# Nanobody mutations against bacterial 8-oxo-dGTP diphosphatase

The target, 8-oxo-dGTP diphosphatase: MRVVAAVIKKEDKILIARRKEGKHLEFKWEFPGGKVEEGEKEEITIERELLEEFNVKVKVHQFITESFYDYGHIKVKLMAYLVEHIDGVFNPTDHDKIEWIKIEDQKQYDFAPADIPINDYLLAHGI

The starting nanobody, numbered sequentially along the chain: QVQLQESGGGLVEAGGSLRLSCLGSGLGSIFIGVGWFRQAPGKEREFVASIDLGDGSTNYADSVKGRFTISRDNAKNTVYLQMSSLKPEDTAVYYCAGDGLYTKSVWGQGTQVTVSS

Co-folded model of the target and the binder:
């Protein structure tokens, strides 16, 4: 499964979102994003997912890093991009909480397993 | 394209049992988990139980622990909710939902469960 993650930067902070109760990995934190659909470019996926799930317009910048994780019957390739917020007010429709955090504060949060290598990369290299 | 359909609801006396079914052609291929939720009149939808389709691990709301059991039959593409020791407070529309991890959840249409005293 090809999945995109948006690393949305505002000054020295990044946006993270918490998965709702009753979902798999409930209450775990993750970067906004979603599954790349058949025939869809990854930047289009990010734009679509941020609009659908958070009601915001974004611009996709450079690729940051990738993460591979095996959940058992589903294998995930997570592609992280630098993303800029252009317009709208964040209104999460599929997460119960969002926070802007500094990268060094990431260990205070319980992240989904696939997102951990992205956090490690950001801590080592910065934004 | 993928649809979930609940069945097995009905009227039952307090202390009785029901088994709900959630049928979906994509249950083994696109969902990482399936959950049961319920909504009573005038209340918000609440979590009941979930099952991980990878490792079979289960989770339950405190209000149903020890009384409800979630299970699956991969051969039939079906997830079950066995409800026992039913109480009038369990009266609700019961929904199953498929969790795709990175996709929007897919919801069924709901099945009514009514528990009479």
């Amino acid at each position: 499964m090809r999945v995109v993650a948006a690393v949305i930067k505002k000054e020295d902070k990044i946006l993270i979102a918490r998965r709702k109760e009753g979902k798999h990995l409930e209450f775990k934190w993750e970067f906004p994003g979603g599954k790349v659909e058949e025939g869809e470019k990854e930047e289009i996926t990010i734009e679509r997912e941020l609009l659908e799930e958070f009601n915001v317009k974004v611009k996709v910048h450079q690729f940051i890093t990738e993460s591979f994780y095996d959940y058992g019957h589903i294998k995930v390739k997570l592609m992280a991009y630098l993303v800029e917020h252009i317009d709208g007010v964040f209104n999460p429709t599929d997460h119960d909480k969002i926070e802007w955090i500094k990268i060094e504060d990431q260990k205070q949060y319980d992240f989904a397993p696939a997102d951990i290598p992205i956090n490690d990369y950001l801590l080592a290299h910065g934004i | 394209q993928v649809q979930l359909q609940e069945s097995g609801g009905g009227l039952v006396e307090a202390g009785g049992s029901l088994r709900l079914s959630c049928l979906g052609s994509g249950l083994g291929s696109i969902f990482i988990g399936v959950g049961w939720f319920r909504q009573a009149p005038g209340k918000e939808r609440e979590f009941v139980a979930s099952i991980d389709l990878g490792d079979g691990s289960t989770n339950y709301a405190d209000s149903v622990k020890g009384r409800f059991t979630i299970s699956r039959d991969n051969a039939k593409n079906t997830v079950y909710l066995q409800m026992s020791s039913l109480k009038p407070e369990d009266t609700a529309v019961y929904y199953c939902a498929g969790d795709g991890l990175y996709t929007k959840s897919v919801w069924g249409q709901g099945t009514q469960v009514t528990v009479s005293s």

All structures and binding effects described here come from prediction, not measurement.

## Asn59 to Ile, Gly100 to Asp, Ser105 to Ala

The first candidate mutates the binder's Asn59 in CDR2 to Ile, and Gly100 and Ser105 in CDR3 to Asp and Ala. The starting design, our initial incumbent, cannot be placed reliably on the target, so its contacts are unknown. According to the prediction, this variant binds worse and is dropped. Its placement is equally uncertain.

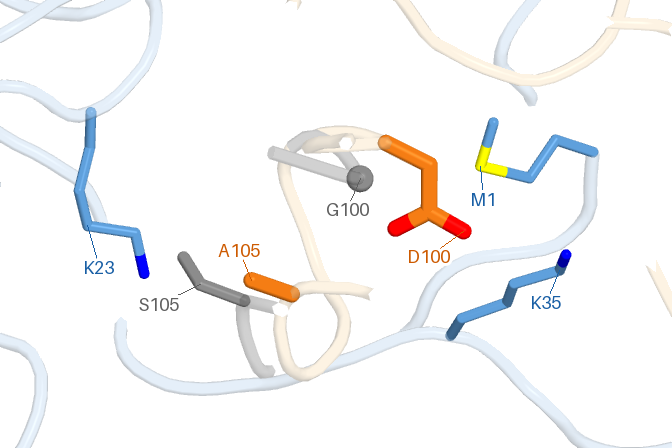
Gly100 to Asp and Ser105 to Ala near target Met1, Lys23 and Lys35, with old side chains gray, new ones orange and target residues blue. Here and below, any dashes link polar atoms that lie close in one sampled model; some don't hold up in repeat predictions, and the text doesn't count them.

## Lys104 to Arg

Binder Lys104 in CDR3, with no known partner, becomes Arg. The predicted effect on binding is essentially nothing, and the incumbent stays. The mutation preserves the positive charge and leaves the pose unresolved.

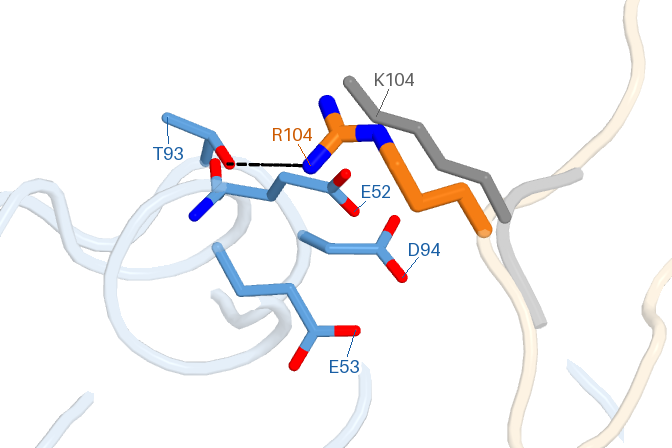
Lys104 to Arg near target Glu52, Glu53 and Asp94.

## Gly54 to Pro, Leu101 to Ser

Binder Gly54 in CDR2 becomes Pro and Leu101 in CDR3 becomes Ser, both without established contacts. Incorporating them is expected to reduce affinity, so neither is kept. Proline restricts the backbone and serine gives up hydrophobic surface, but without a dependable pose either explanation is speculative.

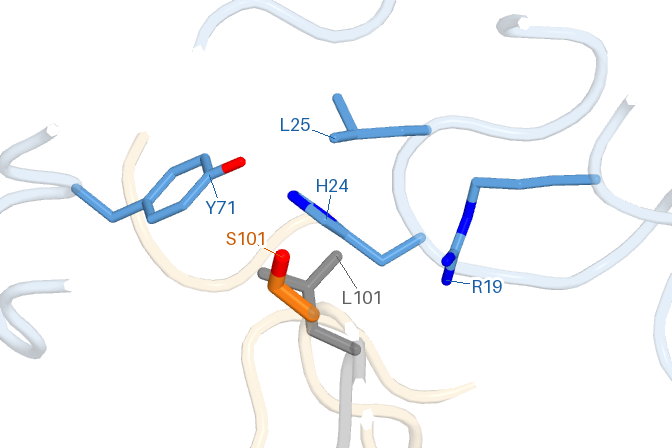
Leu101 to Ser near target Arg19, His24 and Tyr71.

## Ile32 to Ser, Tyr102 to Lys

Binder Ile32 in CDR1 becomes Ser and Tyr102 in CDR3 becomes Lys; neither has known partners. The variant is predicted to bind much like the incumbent, which stays. The added positive charge brings no defined interface in this combination.

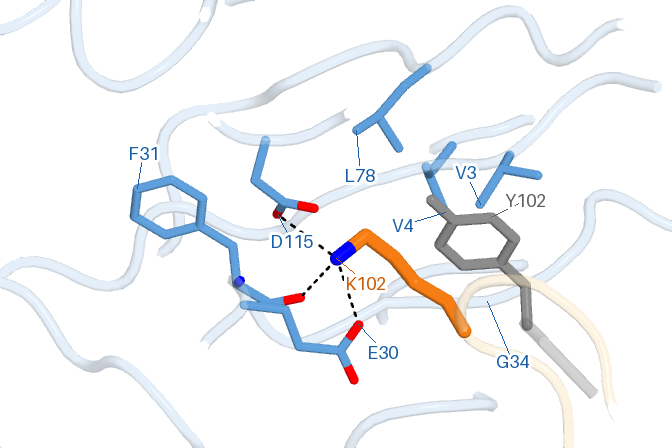
Tyr102 to Lys near target Val3, Glu30 and Asp115.

## Ile32 to Trp, Gly54 to Glu, Leu101 to Gly

In the still unplaced incumbent, Ile32 becomes Trp, Gly54 becomes Glu and Leu101 becomes Gly. The computed effect is to reduce binding, and the candidate is dropped. No trustworthy contacts emerge to explain why.

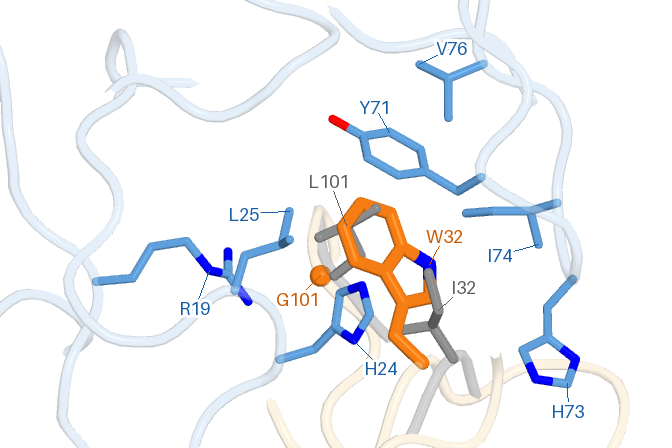
Ile32 to Trp and Leu101 to Gly near target His24, Tyr71 and Ile74.

## Phe31 to Leu, Leu53 to Asp, Asp99 to Glu

Each CDR receives a mutation at a position of unknown contacts: Phe31 to Leu, Leu53 to Asp and Asp99 to Glu. Incorporating them is predicted to lower affinity, so the incumbent stands. The pose remains too uncertain to suggest a cause.

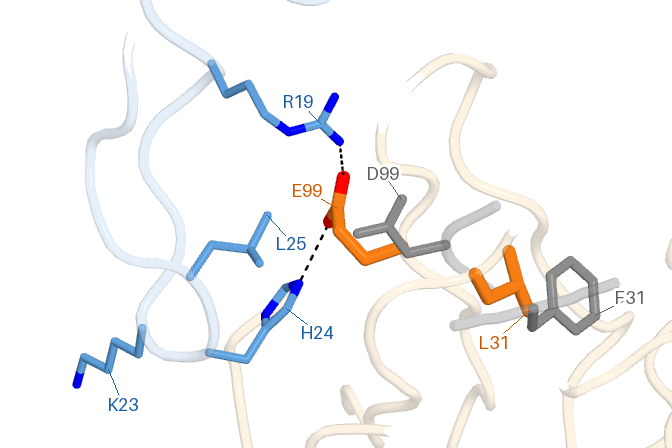
Asp99 to Glu and Phe31 to Leu near target Arg19, Lys23 and His24.

## Tyr102 to Arg, Thr103 to Gly, Lys104 to Arg

Three adjacent CDR3 residues without assigned partners change together: Tyr102 to Arg, Thr103 to Gly and Lys104 to Arg. According to the prediction, this variant binds better, and it becomes the incumbent.

A defined interface now appears. Binder Arg102 forms salt bridges with target Glu30 and Asp115, hydrogen-bonds to the target's Phe31 backbone, and lies against its Val3, Gly33 and Gly34, despite the like charge of target Arg19 nearby. Binder Gly103 makes backbone hydrogen bonds with target Lys23 and Gly33, while Arg104 rests against target Glu52, Glu53 and Asp94.

Two arginines plausibly suit these acidic patches, with glycine letting the loop approach closely. Arg104 alone changed little earlier, so the gain probably needs at least one of the other mutations.

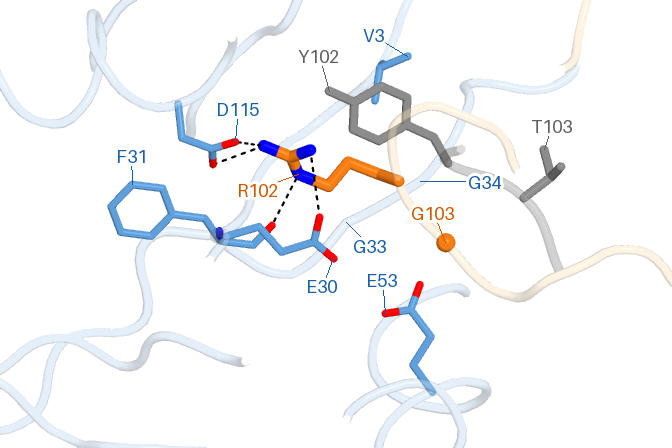
Tyr102 to Arg and Thr103 to Gly near target Glu30, Gly33 and Asp115.

## Phe31 to Asp, Gly103 to Arg

Binder Phe31, whose backbone hydrogen-bonds to target His73, becomes Asp. Gly103, bonded to target Lys23 and Gly33, becomes Arg. The modelled effect is to reduce binding greatly, and both are discarded. The defined pose disappears. A long side chain at 103 may not fit so near the target backbone, though Asp31 could also contribute.

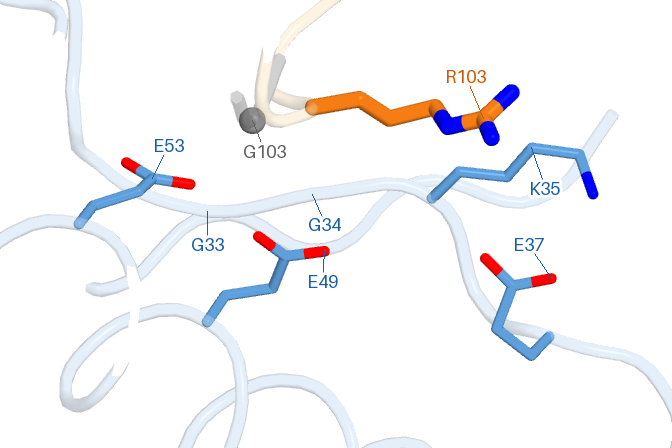
Gly103 to Arg, laid onto the earlier design's pose, near target Gly33, Gly34 and Lys35.

## Gly33 to Ser, Ser105 to Met

Binder Gly33 in CDR1, which grazes target His24, becomes Ser. Ser105, hydrogen-bonded to target Lys23 and Asp94, becomes Met. Incorporating both is predicted to leave affinity about the same, so the incumbent stays.

Ser33 still only brushes His24. Met105 trades the side-chain hydrogen bonds for packing against Lys23 and keeps a backbone bond to Asp94. Binder Asp99 switches its salt bridge from target Lys23 to Arg19. Gains and losses may cancel.

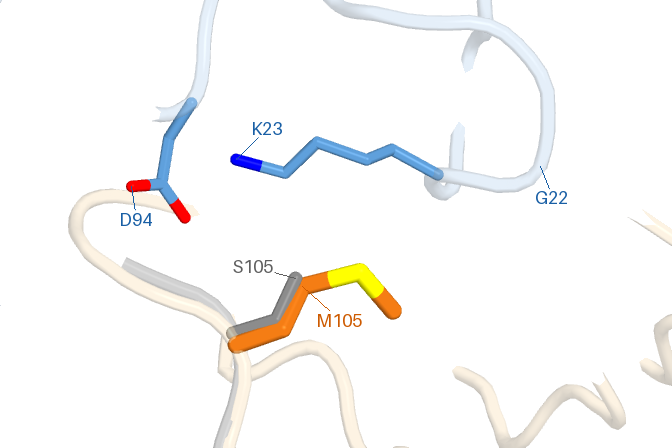
Ser105 to Met near target Gly22, Lys23 and Asp94.

## Arg102 to Thr, Gly103 to Leu

Binder Arg102, paired with target Glu30 and Asp115, becomes Thr, and Gly103, bonded to target Lys23 and Gly33, becomes Leu. The prediction has this variant binding far worse, and it is dropped. It can no longer be placed reliably. Threonine cannot form the salt bridges and leucine may crowd the backbone, but their effects cannot be separated.

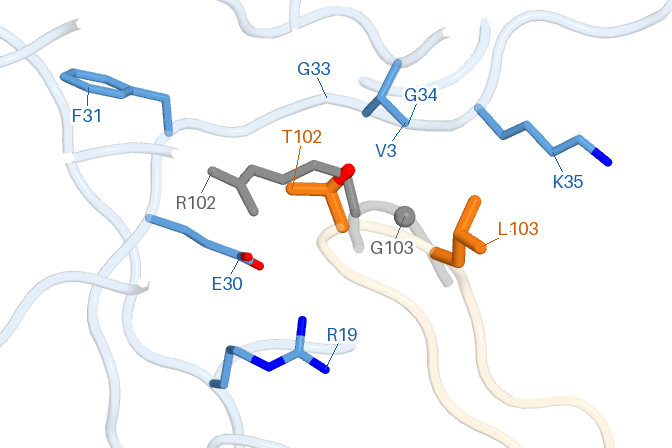
Arg102 to Thr and Gly103 to Leu near target Glu30, Gly33 and Gly34.

## Asn59 to Tyr

Binder Asn59, in slight contact with target Glu26, becomes Tyr. The predicted effect is to weaken binding, so Asn stays. Tyr59 finds no consistent partner. Contacts shift elsewhere: some form, but binder Ile32 loses its backbone bond to target His24 and Leu101 leaves target Leu78. The ring may disturb how the nanobody sits.

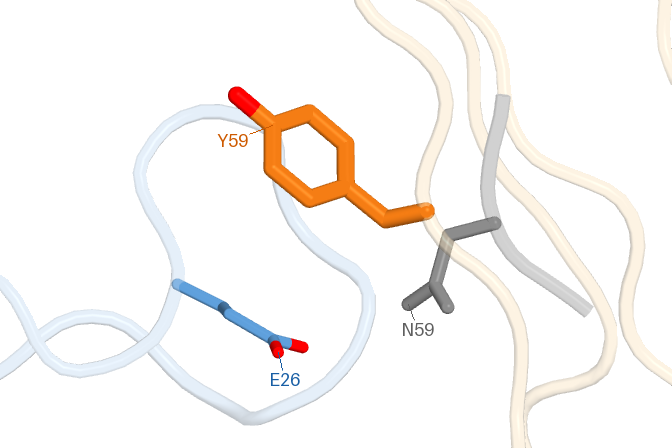
Asn59 to Tyr near target Glu26.

## Gly33 to Ser, Leu101 to Val

Binder Gly33, at the edge of target His24, again becomes Ser. Leu101, nestled among target Val3, Tyr71, Val76, Leu78 and Ala114, becomes Val. Incorporating the pair is expected to boost affinity, and it enters the incumbent.

Ser33 now sits against His24, although other binder contacts with that histidine lapse. Val101 keeps Val3, Tyr71 and Val76, and the binder's Gly54 backbone gains a hydrogen bond to target His73. A smaller hydrophobic residue may let the loops settle better, but neither mutation is tested alone.

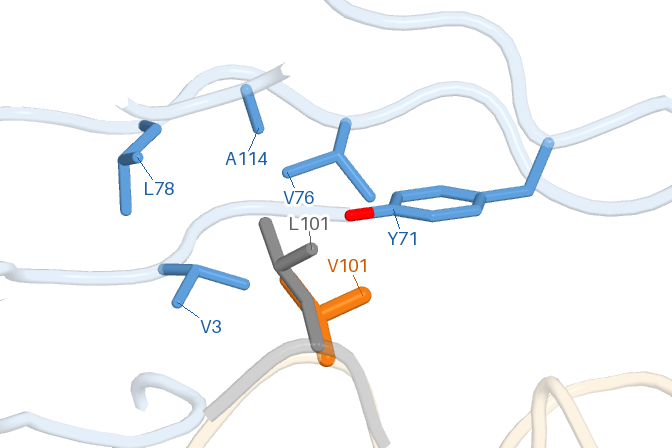
Leu101 to Val near target Val3, Tyr71, Val76 and Leu78.

## Leu53 to Ser, Arg102 to His, Gly103 to Tyr

Binder Leu53, resting on target His73, becomes Ser. Arg102, bridging target Glu30 and Asp115, becomes His, and Gly103, bonded to target Lys23 and Gly33, becomes Tyr. According to the prediction, the variant binds far worse, and it is set aside. The pose is lost. Histidine is shorter and usually neutral, tyrosine is bulky, and serine offers less packing, so each could contribute.

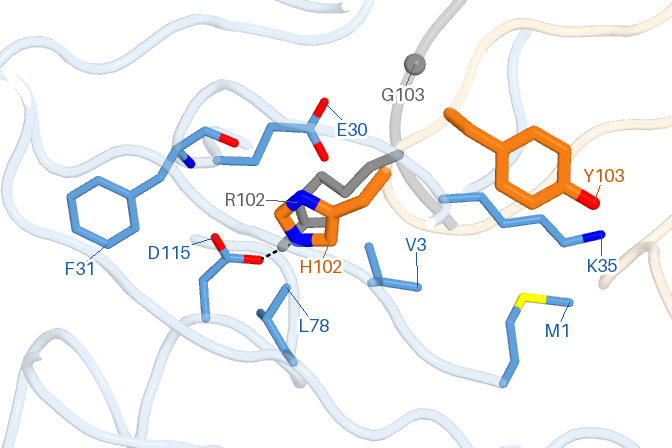
Arg102 to His and Gly103 to Tyr near target Glu30, Lys35 and Asp115.

## Ser33 to Ala, Arg102 to Glu

Binder Ser33, against target His24, becomes Ala, and Arg102, the partner of target Glu30 and Asp115, becomes Glu. The computed effect is to reduce binding sharply, and the incumbent stands.

Ala33 retains the His24 contact. Glu102 occupies much the same site as arginine but places a negative charge beside both acids, and binder Gly103 loses its bond to target Gly33. Repulsion replacing attraction is the likeliest cause.

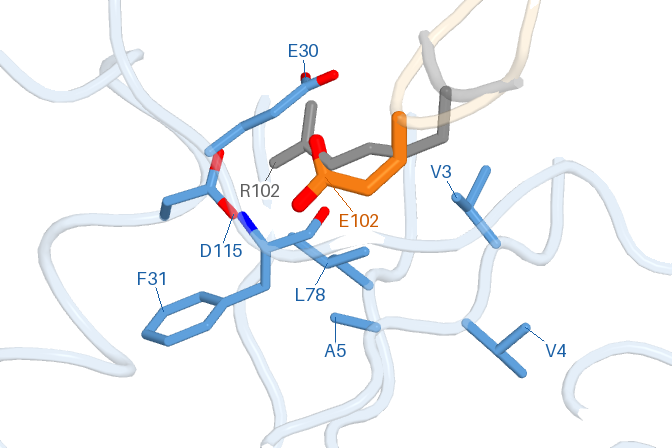
Arg102 to Glu near target Val3, Glu30 and Asp115.

## Ile32 to Leu

Binder Ile32, which touches target His24, Tyr71 and Ile74, becomes Leu. Incorporating this mutation is predicted to raise affinity, and it is carried forward. Leu32 has the same partners, while binder Val101 loses a backbone bond to target Arg19, so the contacts do not explain the gain. Leucine's different branching may fit the patch better.

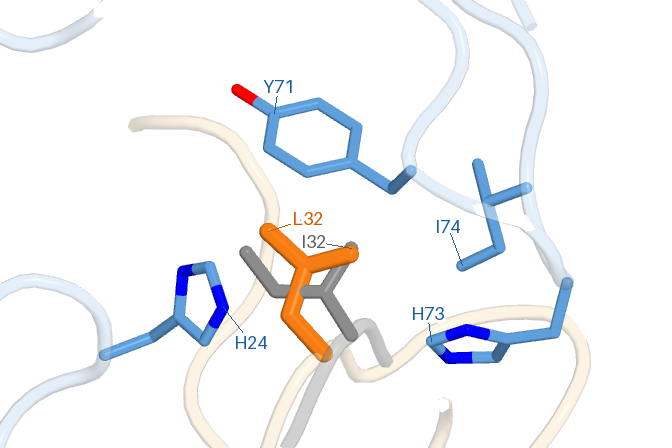
Ile32 to Leu near target His24, Tyr71 and Ile74.

## Gly28 to Ala, Ser105 to Met

Binder Gly28 in CDR1, skimming target His73 and Ile74, becomes Ala. Ser105, hydrogen-bonded to target Lys23 and Asp94, becomes Met. The prediction has this variant binding better, making it the incumbent.

Ala28 remains a marginal contact, and Met105 again lies along Lys23 with its backbone bonded to Asp94. Since Met105 appeared earlier in a neutral pair, the gain may reflect alanine stiffening CDR1, or the changed background.

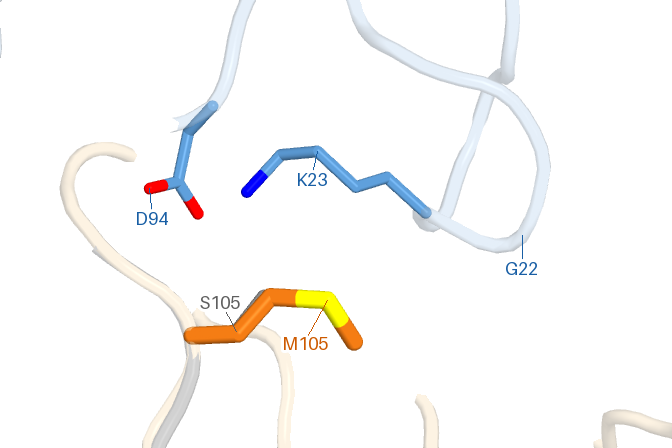
Ser105 to Met near target Gly22, Lys23 and Asp94.

## Leu32 to Lys, Ser50 to Leu, Arg102 to Thr

Binder Leu32, against target His24, Tyr71 and Ile74, becomes Lys. Ser50 in CDR2, just reaching target Gly22, becomes Leu, and Arg102, paired with target Glu30 and Asp115, becomes Thr. The predicted effect is a large loss of binding, and none is kept. No reliable pose survives. Losing the salt bridges probably matters, as may a charge in the largely hydrophobic patch or added bulk at 50.

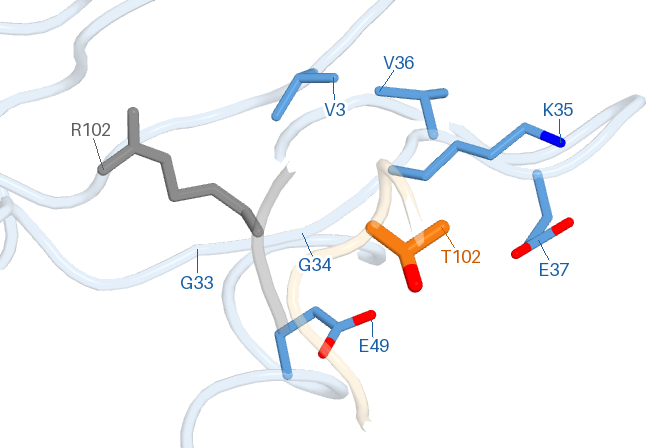
Arg102 to Thr, laid onto the earlier design's pose, near target Val3, Gly33 and Gly34.

## The resulting design and the target's preferences

The best design carries Ala28, Leu32, Ser33, Val101, Arg102, Gly103, Arg104 and Met105. It is predicted to bind far better than the start, through a confidently modelled interface.

Final sequence: QVQLQESGGGLVEAGGSLRLSCLGSGLASIFLSVGWFRQAPGKEREFVASIDLGDGSTNYADSVKGRFTISRDNAKNTVYLQMSSLKPEDTAVYYCAGDGVRGRMVWGQGTQVTVSS

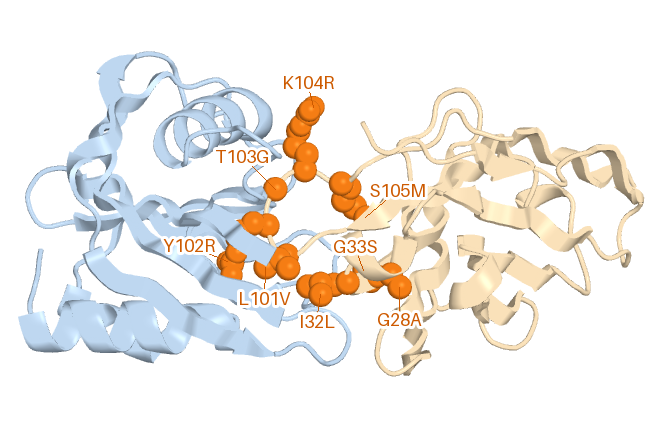
The final complex, with the target pale blue, the binder pale orange and side chains differing from the start as orange spheres.

The predictions favor a CDR3 with a long positive side chain at 102 reaching target Glu30 and Asp115, glycine at 103 against the target backbone, and arginine at 104 pairing with target Glu52. Binder Asp99 complements target Arg19 and Lys23, and Met105 lies along Lys23.

Around this charged core, they favor moderately sized hydrophobic residues: Val101 against target Val3, Tyr71 and Val76, and Leu32 against target His24, Tyr71 and Ile74. Binder Ser33 and Asp52 meet target His24, Leu53 meets His73, and Asn59 hydrogen-bonds to Glu26. The framework's Phe37 and Phe47 cover target Gly22.

The predictions disfavor tyrosine at binder position 59 and, most strongly, candidates that replace Arg102 or put bulk at 103, although those replacements always come with other mutations.